# Nanobody substitutions at the surface of RimM

The nanobody covers a patch of the ribosome maturation factor RimM from Alkaliphilus metalliredigens that takes in the N-terminal strand, a nearby loop and a partly hydrophobic area beside a short helix. All structures and binding outcomes here are computed predictions, and none has been measured in an assay.

Target sequence: MKKMLKVGQIVNTHGIKGELKVTSLSDYLERFEELEWVYIQGYDEKYYIGNIKYRPTTVILSFEGYDNINIVEQFKGKYVLIDESQRRELPEDTFYKADLIGLDGYTVEEVYLGKLVDIIQAGSNEVYVFRDKETNKDILIPAVKEFIPEISLEKKRITVDPIEGMIE

Starting nanobody: QVQLQESGGGLVQAGGSLRLSCAASGSISSLDSMGWYRQAPGKQRELVAAIYSSGSTNYANSVKGRFTISRDNAANTVYLQMNSLKPEDTAVYYCNVQRDPNPFVLEIYWGQGTQVTVSS

Folding the sequences together gives this model.
């Protein structure tokens, strides 16, 4: 078994010279500059990164040797992946989203919210989706520091400080 | 963990047919795709065919019209019907299963491989 992290998803081609528009699935947008290569879902080879252009929520990537829209169009819809050996230490308060899934959510008053099952984009903000298995209800918390005072991988726990009415 | 059980390889003359099968068991919830890759001597492993949970398929250009991938969802078994085989199809064929245990992880499982040899 080989465990891969999804660091992006190819949503479309960009221009005619083999650039691809990628939605970032990483907390740290500059992550792509630190990679030499990635994998593309469905292909068992290394793709060495050429050009990188950052946008607010997307990245424009090219790959060495893939300089034509006709040869890169096959990658539309595919995940951009890294293997475990490509993980690095992230800046403080920055996490791989894969490491956050399954953590237990608690309020600052120790009210259990469920496990983190997804992180979704809602407009310009990311939202944490907690699900309590017993109630099967989803609790949505905006992923901002004011509402998320602590994330601890060691304790396997996300601490939430909600405003009045956010959770009821 | 996903366990894979492959079968169906062997030796066949050019123009012949073989059928490969691969059954997945174990932690099989969240399967994203099932299919085959192949690796010929001295070459990189390449996609042959995949079938996704949606039912959509993807084929290498070199096998379109000759190979057909299908899936038995109840048995979590994928089949590759290989017709009009050519010597160029000679390779080790690997079952490949991918699952999404969560939105940010892809788990990739490889079979042990089965030899397909097409004699002229």
């Amino acid at each position: 078994m080989k465990k891969m992290l999804k660091v992006g998803q190819i949503v479309n081609t960009h221009g005619i010279k083999g650039e691809l528009k990628v939605t970032s699935l990483s907390d740290y947008l500059e992550r792509f500059e630190e990679l030499e290569w990635v994998y593309i879902q469905g292909y068992d080879e290394k793709y060495y990164i050429g050009n990188i252009k950052y946008r607010p929520t997307t990245v424009i990537l090219s790959f060495e040797g893939y300089d034509n829209i006709n040869i890169v169009e096959q990658f539309k819809g595919k995940y951009v992946l890294i293997d475990e050996s490509q993980r690095r230490e992230l800046p403080e308060d920055t996490f791989y989203k894969a490491d956050l899934i399954g953590l237990d959510g608690y309020t600052v008053e120790e009210v259990y919210l469920g496990k983190l099952v997804d992180i979704i984009q809602a407009g310009s903000n990311e939202v944490y989706v907690f699900r309590d298995k017993e109630t099967n209800k989803d609790i949505l918390i905006p992923a901002v520091k004011e509402f998320i005072p602590e994330i601890s991988l060691e304790k396997k726990r996300i601490t939430v400080d909600p405003i009045e009415g956010m959770i009821e | 963990q996903v366990q894979l059980q492959e079968s169906g390889g062997g030796l066949v003359q050019a123009g012949g047919s073989l059928r490969l099968s691969c059954a997945a068991s174990g932690s099989i919830s969240s399967l994203d795709s099932m299919g085959w890759y192949r690796q010929a001597p001295g070459k990189q492993r390449e996609l042959v065919a995949a079938i996704y949970s949606s039912g959509s398929t993807n084929y290498a250009n070199s096998v379109k019209g000759r190979f057909t991938i299908s899936r038995d969802n109840a048995a979590n078994t994928v089949y590759l019907q290989m017709n009009s085989l050519k010597p160029e199809d000679t390779a080790v064929y690997y079952c490949n299963v991918q699952r999404d245990p969560n939105p940010f992880v892809l788990e990739i499982y490889w079979g042990q491989g089965t030899q397909v040899t097409v004699s002229s």

Numbering runs sequentially along each chain, without an antibody scheme. At the outset, the binder's CDR3 pairs backbone to backbone with target Lys2, Met4 and Lys6, while its framework meets the loop at target Gly42 and Asp44. Each mutant is compared with the baseline, the best design up to that point.

1. Introducing Phe104→Glu + Val105→Glu + Leu106→Ile is predicted to lower binding. The strand pairing survives, but Glu104 loses the ring's contacts with target Ile101 and Ile119, Glu105 leaves target Lys3, and Ile106 trades target Gln41 for Lys6. A carboxylate is probably a poor substitute for a ring against two isoleucines, though the three substitutions cannot be judged separately.

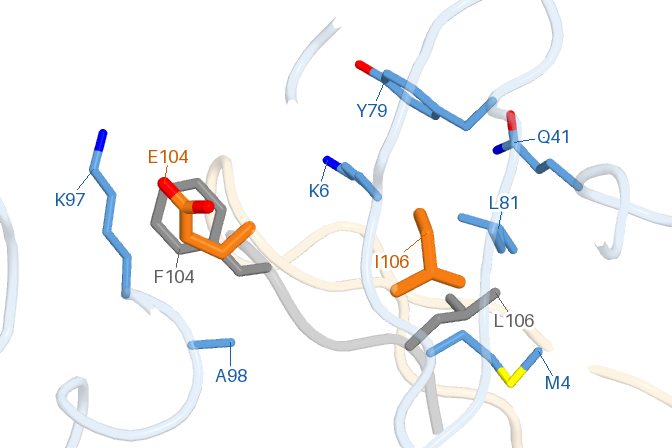
Phe104→Glu and Leu106→Ile near target Met4, Lys6, Leu81, Lys97 and Ala98, with old side chains gray, new ones orange and target residues blue. Throughout, dashed lines are the polar contacts of just the one model drawn; the description keeps to bonds found in a majority of the models.

2. With Tyr52→Asn + Asp100→Glu included, the binder is expected to outbind the baseline. In CDR2, Asn52 gives up the tyrosine's hydrogen bond to target Lys78 and finds no lasting partner, while Glu100 keeps the salt bridge to target Lys6. The contacts do not explain the gain. Both substitutions enter the baseline.

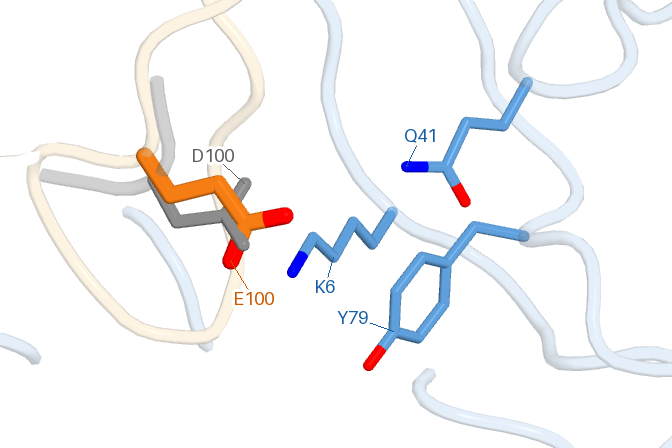
Asp100→Glu beside target Lys6, Gln41 and Tyr79.

3. Due to Val105→Ala, the modelled interaction is undermined. The valine in CDR3 rests against target Lys3 and Ala98, whereas alanine only grazes target Met4, Lys6 and Ala98. In this setting, removing two methyl groups apparently costs useful packing between strand and helix.

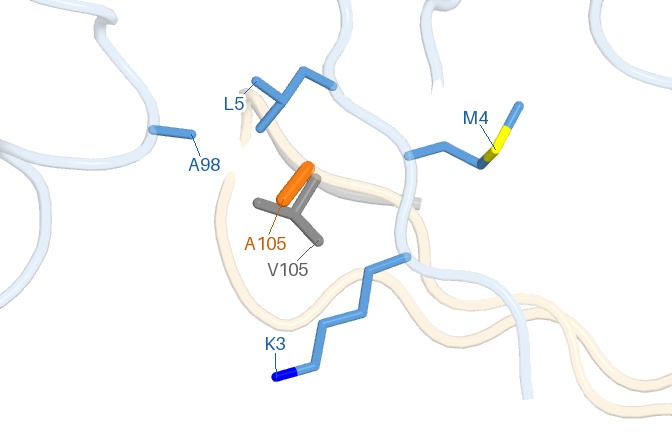
Val105→Ala among target Lys3, Met4, Leu5 and Ala98.

4. Upon Glu100→Val + Phe104→Tyr + Tyr109→Ile, the complex is predicted to form less readily. Val100 cannot make the salt bridge to target Lys6. Tyr104 keeps most of the phenylalanine's contacts but loses target Ile119, and binder Pro103 comes off target Asp118. Ile109 still meets target Met1. The missing charge and the added hydroxyl are both plausible causes.

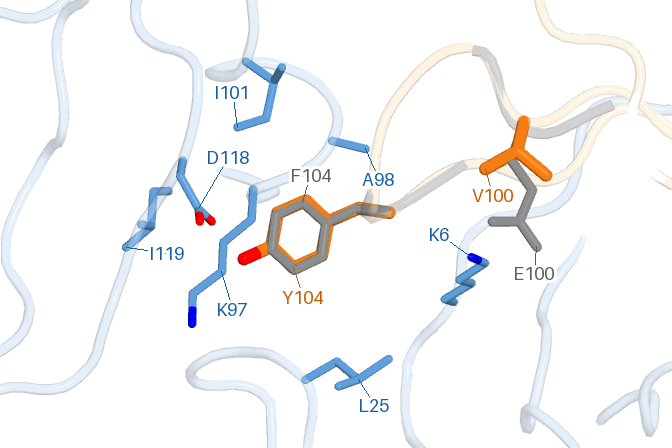
Phe104→Tyr and Glu100→Val with target Lys6, Lys97, Ala98, Ile101 and Ile119.

5. Introducing Pro103→Lys should leave predicted binding about where it is. This CDR3 position loses its backbone hydrogen bond to target Lys6 and its contact with target Ile101. In return, the lysine forms a salt bridge with target Asp118 and a hydrogen bond to the backbone of target Ile119. The exchange seems to balance, and the baseline keeps proline.

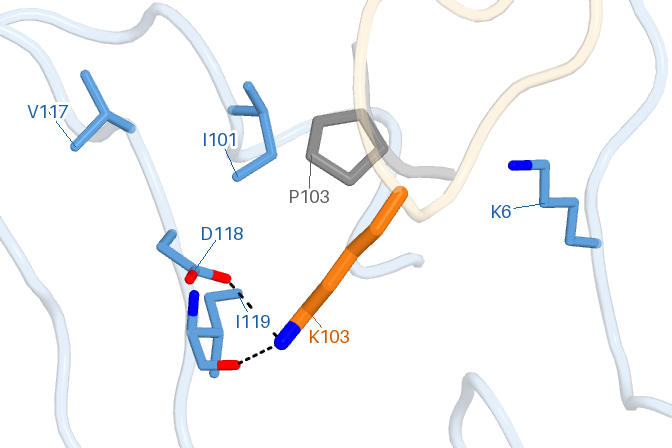
Pro103→Lys near target Lys6, Ile101, Asp118 and Ile119.

6. Carrying Asn102→Tyr + Pro103→Leu + Tyr109→Val, the binder is expected to fall far short of the baseline. Previously, Asn102 and Pro103 lie against target Ile101, and Tyr109 against target Met1. The mutant has no reliable placement, so its contacts cannot be read. Two bulkier neighbours might distort the CDR3 turn, but that is conjecture.

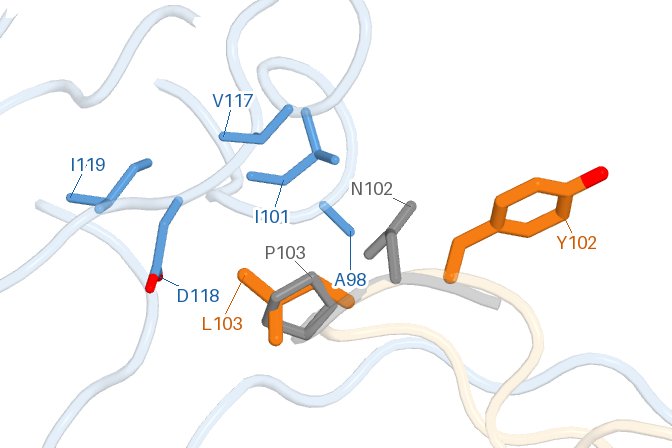
Pro103→Leu and Asn102→Tyr with target Ala98, Ile101, Asp118 and Ile119.

7. Due to Asn52→Phe + Val105→Ala + Ile108→Leu, the computed interaction is reinforced. Phe52 lies against target Gly42, Tyr43 and Lys78, where asparagine had no steady partner. Leu108 keeps its backbone bond to target Lys2 and its contact with Met4, and now reaches Asp44.

   Elsewhere, binder Asp32 hydrogen-bonds to target Gln41, binder Leu47 meets target Tyr43, and binder Tyr37 moves its hydrogen bond from the backbone of target Gly42 to that of Asp44. Ala105 again makes only glancing contact and was unfavorable alone, so the gain probably comes from position 52, 108 or both. All three substitutions pass into the baseline.

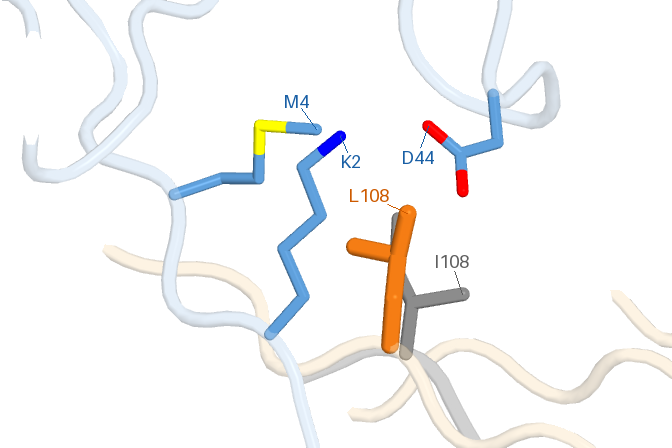
Ile108→Leu beside target Lys2, Met4 and Asp44.

8. Upon Phe52→Glu + Glu107→Ser + Leu108→Gly, the complex is predicted to form much less readily. No trustworthy binding arrangement emerges. The substitutions remove the ring from the target's Gly42–Tyr43 loop and shorten or delete side chains that meet target Met1 and Met4. Glycine may also loosen the paired strand, so there are several possible causes.

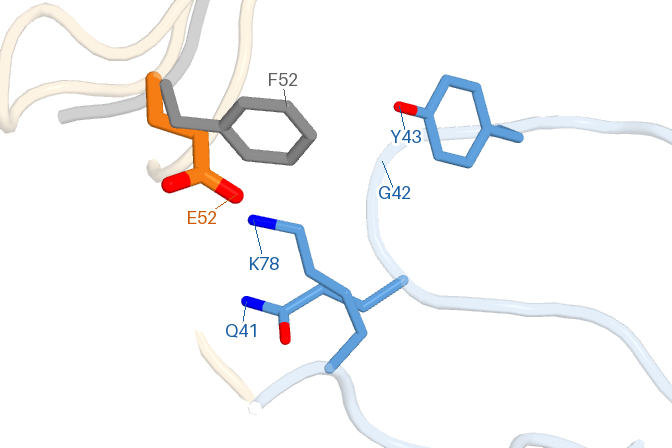
Phe52→Glu near target Gln41, Gly42, Tyr43 and Lys78, with the mutant laid onto the earlier design's pose.

9. Introducing Gln98→Glu + Leu108→Ile lowers predicted binding. At the base of CDR3, Gln98 hydrogen-bonds to the backbone of target Gly42, while Glu98 turns to target Gln41. Ile108 keeps its backbone pairing but loses target Met4 and Asp44. Binder Asp32, Tyr37 and Leu47 also lose the contacts gained in mutant 7. New hydrogen bonds from binder Gln44 to target Glu45 and Tyr66 apparently do not compensate.

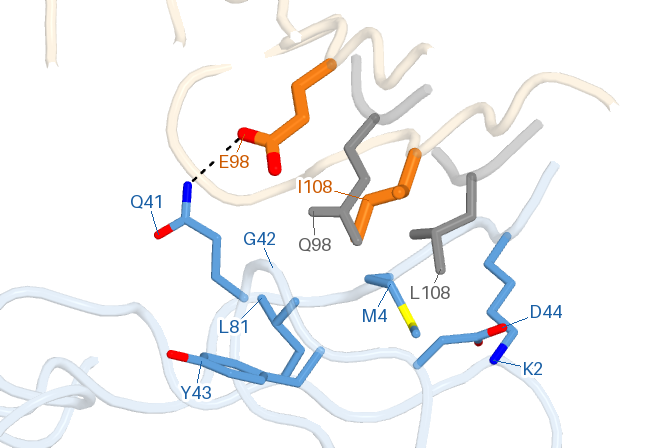
Leu108→Ile and Gln98→Glu with target Met4, Gln41, Gly42 and Asp44.

10. With Glu100→Asp in place, the binder is expected to outbind the baseline. The salt bridge to target Lys6 remains, and the gains appear nearby: binder Asn102 hydrogen-bonds to target Lys6 and the backbone of Ala98, and binder Ala105 settles against target Lys3. The shorter acid may seat CDR3 more closely in this background. This return to the starting residue becomes the baseline, and it suggests that glutamate need not have driven the gain in mutant 2.

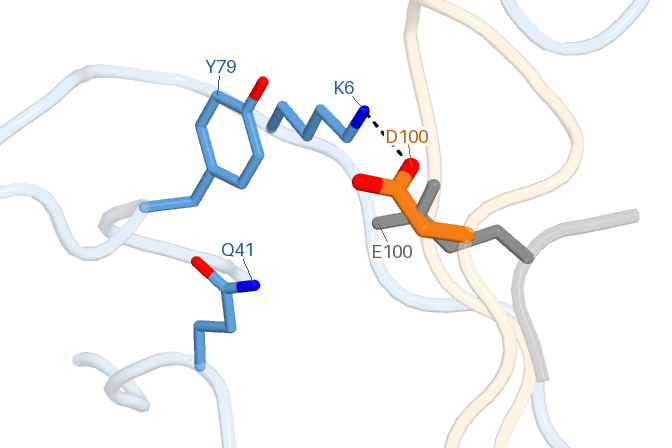
Glu100→Asp beside target Lys6, Gln41 and Tyr79.

11. Due to Asp32→Asn + Phe52→Leu + Tyr109→Trp, the modelled interaction is severely undermined. In CDR1, Asn32 loses the hydrogen bond to target Gln41. Leu52 leaves target Gly42 and Tyr43 and only brushes Lys78, while Trp109 stays on target Met1. The contacts just gained by binder Asn102 and Ala105 also disappear. Leucine may cover the loop less well than a flat ring, although its effect is not isolated.

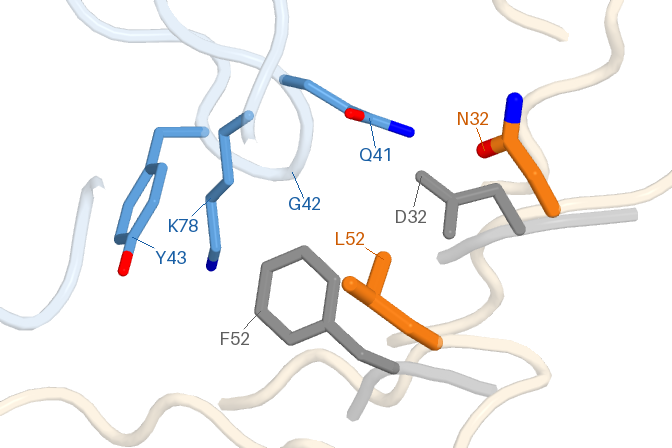
Phe52→Leu and Asp32→Asn near target Gln41, Gly42, Tyr43 and Lys78.

12. Upon Asn58→Asp, the complex is predicted to form about as readily. This CDR2 residue keeps its hydrogen bond to target Tyr43 but no longer packs against it. Either side chain can accept a bond from a tyrosine hydroxyl, which may explain the tolerance. The baseline retains asparagine.

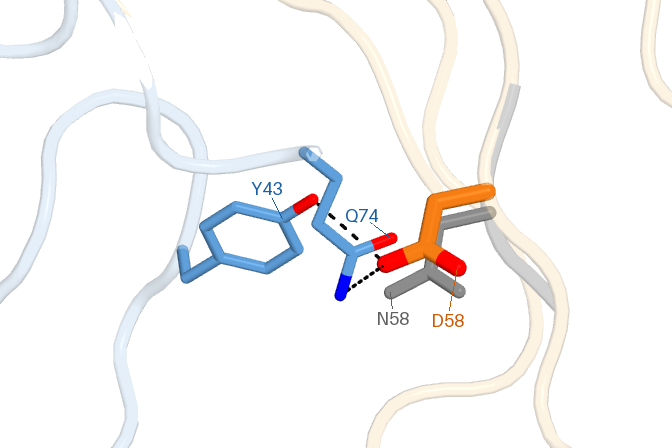
Asn58→Asp with target Tyr43 and Gln74.

13. Introducing Asp100→Phe + Leu106→Thr + Leu108→Ser leaves predicted binding essentially intact. Phe100 replaces the salt bridge with packing against target Lys6 and Gln41. Thr106 trades target Lys6, Gln41 and Leu81 for Met4, and Ser108 leaves Met4 but hydrogen-bonds to target Asp44. Both keep their backbone pairing.

    Binder Ser33 gains a bond to the backbone of target Gly42, while Asn102 and Ala105 lose their recent gains. The changes may offset one another, but evidently neither the salt bridge nor these leucines are indispensable. The baseline stays as it is.

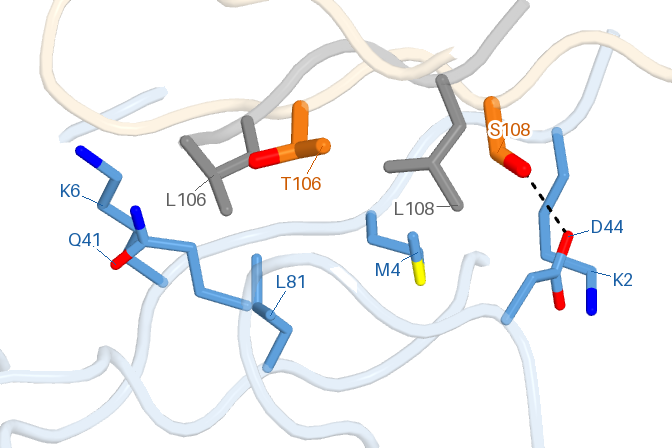
Leu106→Thr and Leu108→Ser with target Lys2, Met4, Lys6, Asp44 and Leu81.

14. With Phe52→Tyr + Gln98→Lys, the binder is expected to underperform the baseline. Tyr52 leaves target Tyr43 and Lys78 and hydrogen-bonds to Asp44 and the Gly42 backbone. Lys98 swaps target Gly42 for a salt bridge with Asp44. Binder Leu47 loses its contact with target Tyr43, as binder Asn58 does its hydrogen bond. The new polar links seem not to repay the loss of that tyrosine.

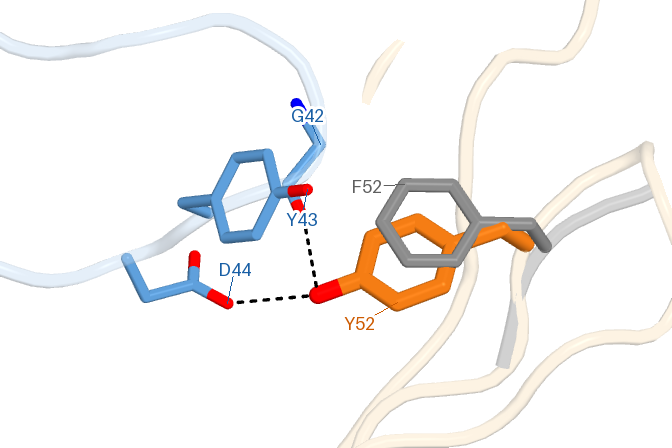
Phe52→Tyr near target Gly42, Tyr43 and Asp44, with the old binder laid onto the new pose.

15. Due to Ala105→Asp, the computed interaction is weakened. Aspartate gains a salt bridge to target Lys3 and touches Ala98, but gives up Leu5. Binder Asn102 loses its bond to target Ala98, and binder Pro103 loses target Lys6 and Ile101. A charge in this partly nonpolar spot probably unsettles the neighbouring turn, consistent with the glutamate in mutant 1.

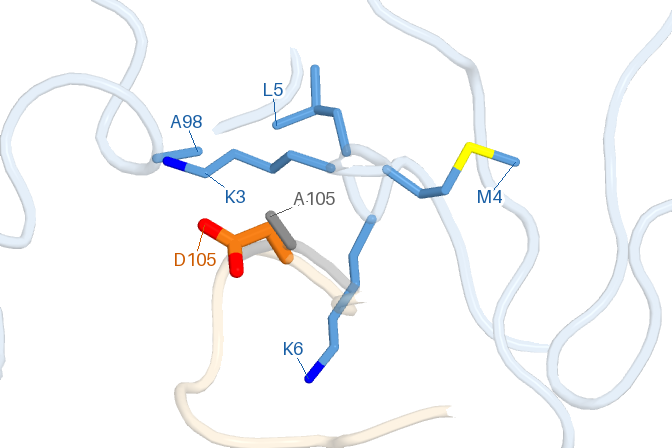
Ala105→Asp among target Lys3, Leu5, Lys6 and Ala98.

16. Upon Phe52→Tyr alone, the complex is predicted to form far less readily. Tyrosine loses target Gly42 and Tyr43 and scarcely reaches Lys78. Packing also lapses between binder Asn58 and target Tyr43, and between binder Gln98 and target Gly42. The hydroxyl apparently keeps the ring from sitting where phenylalanine does, which may also explain why the starting tyrosine was expendable. Phenylalanine stays.

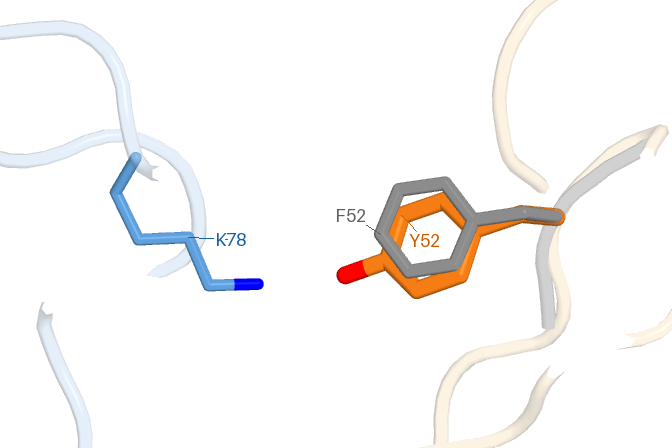
Phe52→Tyr beside target Lys78, with the old binder laid onto the new pose.

The best design overall is mutant 10, which is predicted to bind far better than the starting nanobody and has a confidently modelled interface. Its net substitutions are Tyr52→Phe + Val105→Ala + Ile108→Leu.

Final nanobody: QVQLQESGGGLVQAGGSLRLSCAASGSISSLDSMGWYRQAPGKQRELVAAIFSSGSTNYANSVKGRFTISRDNAANTVYLQMNSLKPEDTAVYYCNVQRDPNPFALELYWGQGTQVTVSS

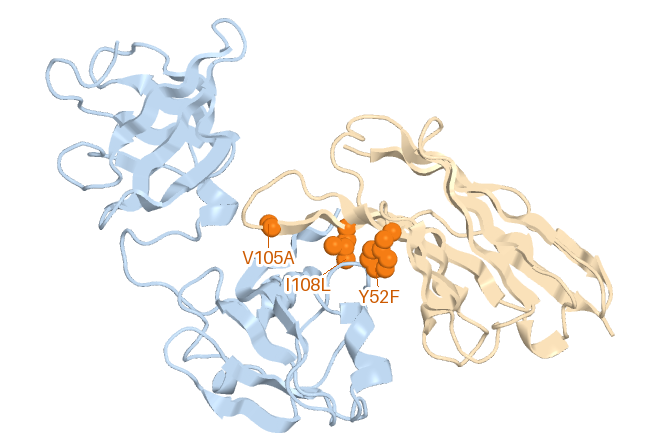
The whole final complex, with the target pale blue, the binder pale orange and side chains that differ from the start as orange spheres.

Against this target, the predictions favor a CDR3 whose positions 104, 106 and 108 pair through their backbones with target Lys6, Met4 and Lys2. The best design has phenylalanine at 104, reaching target Ile101 and Ile119, and leucines at 106 and 108, although small polar residues at those two are tolerated together with Phe100. Aspartate at 100 is preferred to glutamate in the later background, and Asn102 and Pro103 hold the turn near target Lys6 and Ile101. Position 105 suits a small nonpolar side chain, with valine ahead of alanine in the only direct comparison.

At the target's Gln41–Asp44 loop, the clearest predicted preference is for phenylalanine at binder position 52, supported by Leu47, a hydrogen-bonding residue at 58, and the polar Asp32 and Gln98. The predictions argue against tyrosine at 52 and an acid at 105. Less directly, since they come only in combinations, they also disfavor leucine or glutamate at 52, a charge at 98, polar groups at 104, bulky residues at both 102 and 103, and glycine at 108. None of the mutants that adds a salt bridge improves predicted binding, so the priority is to preserve the strand pairing and the packing around target Tyr43 and Ile101.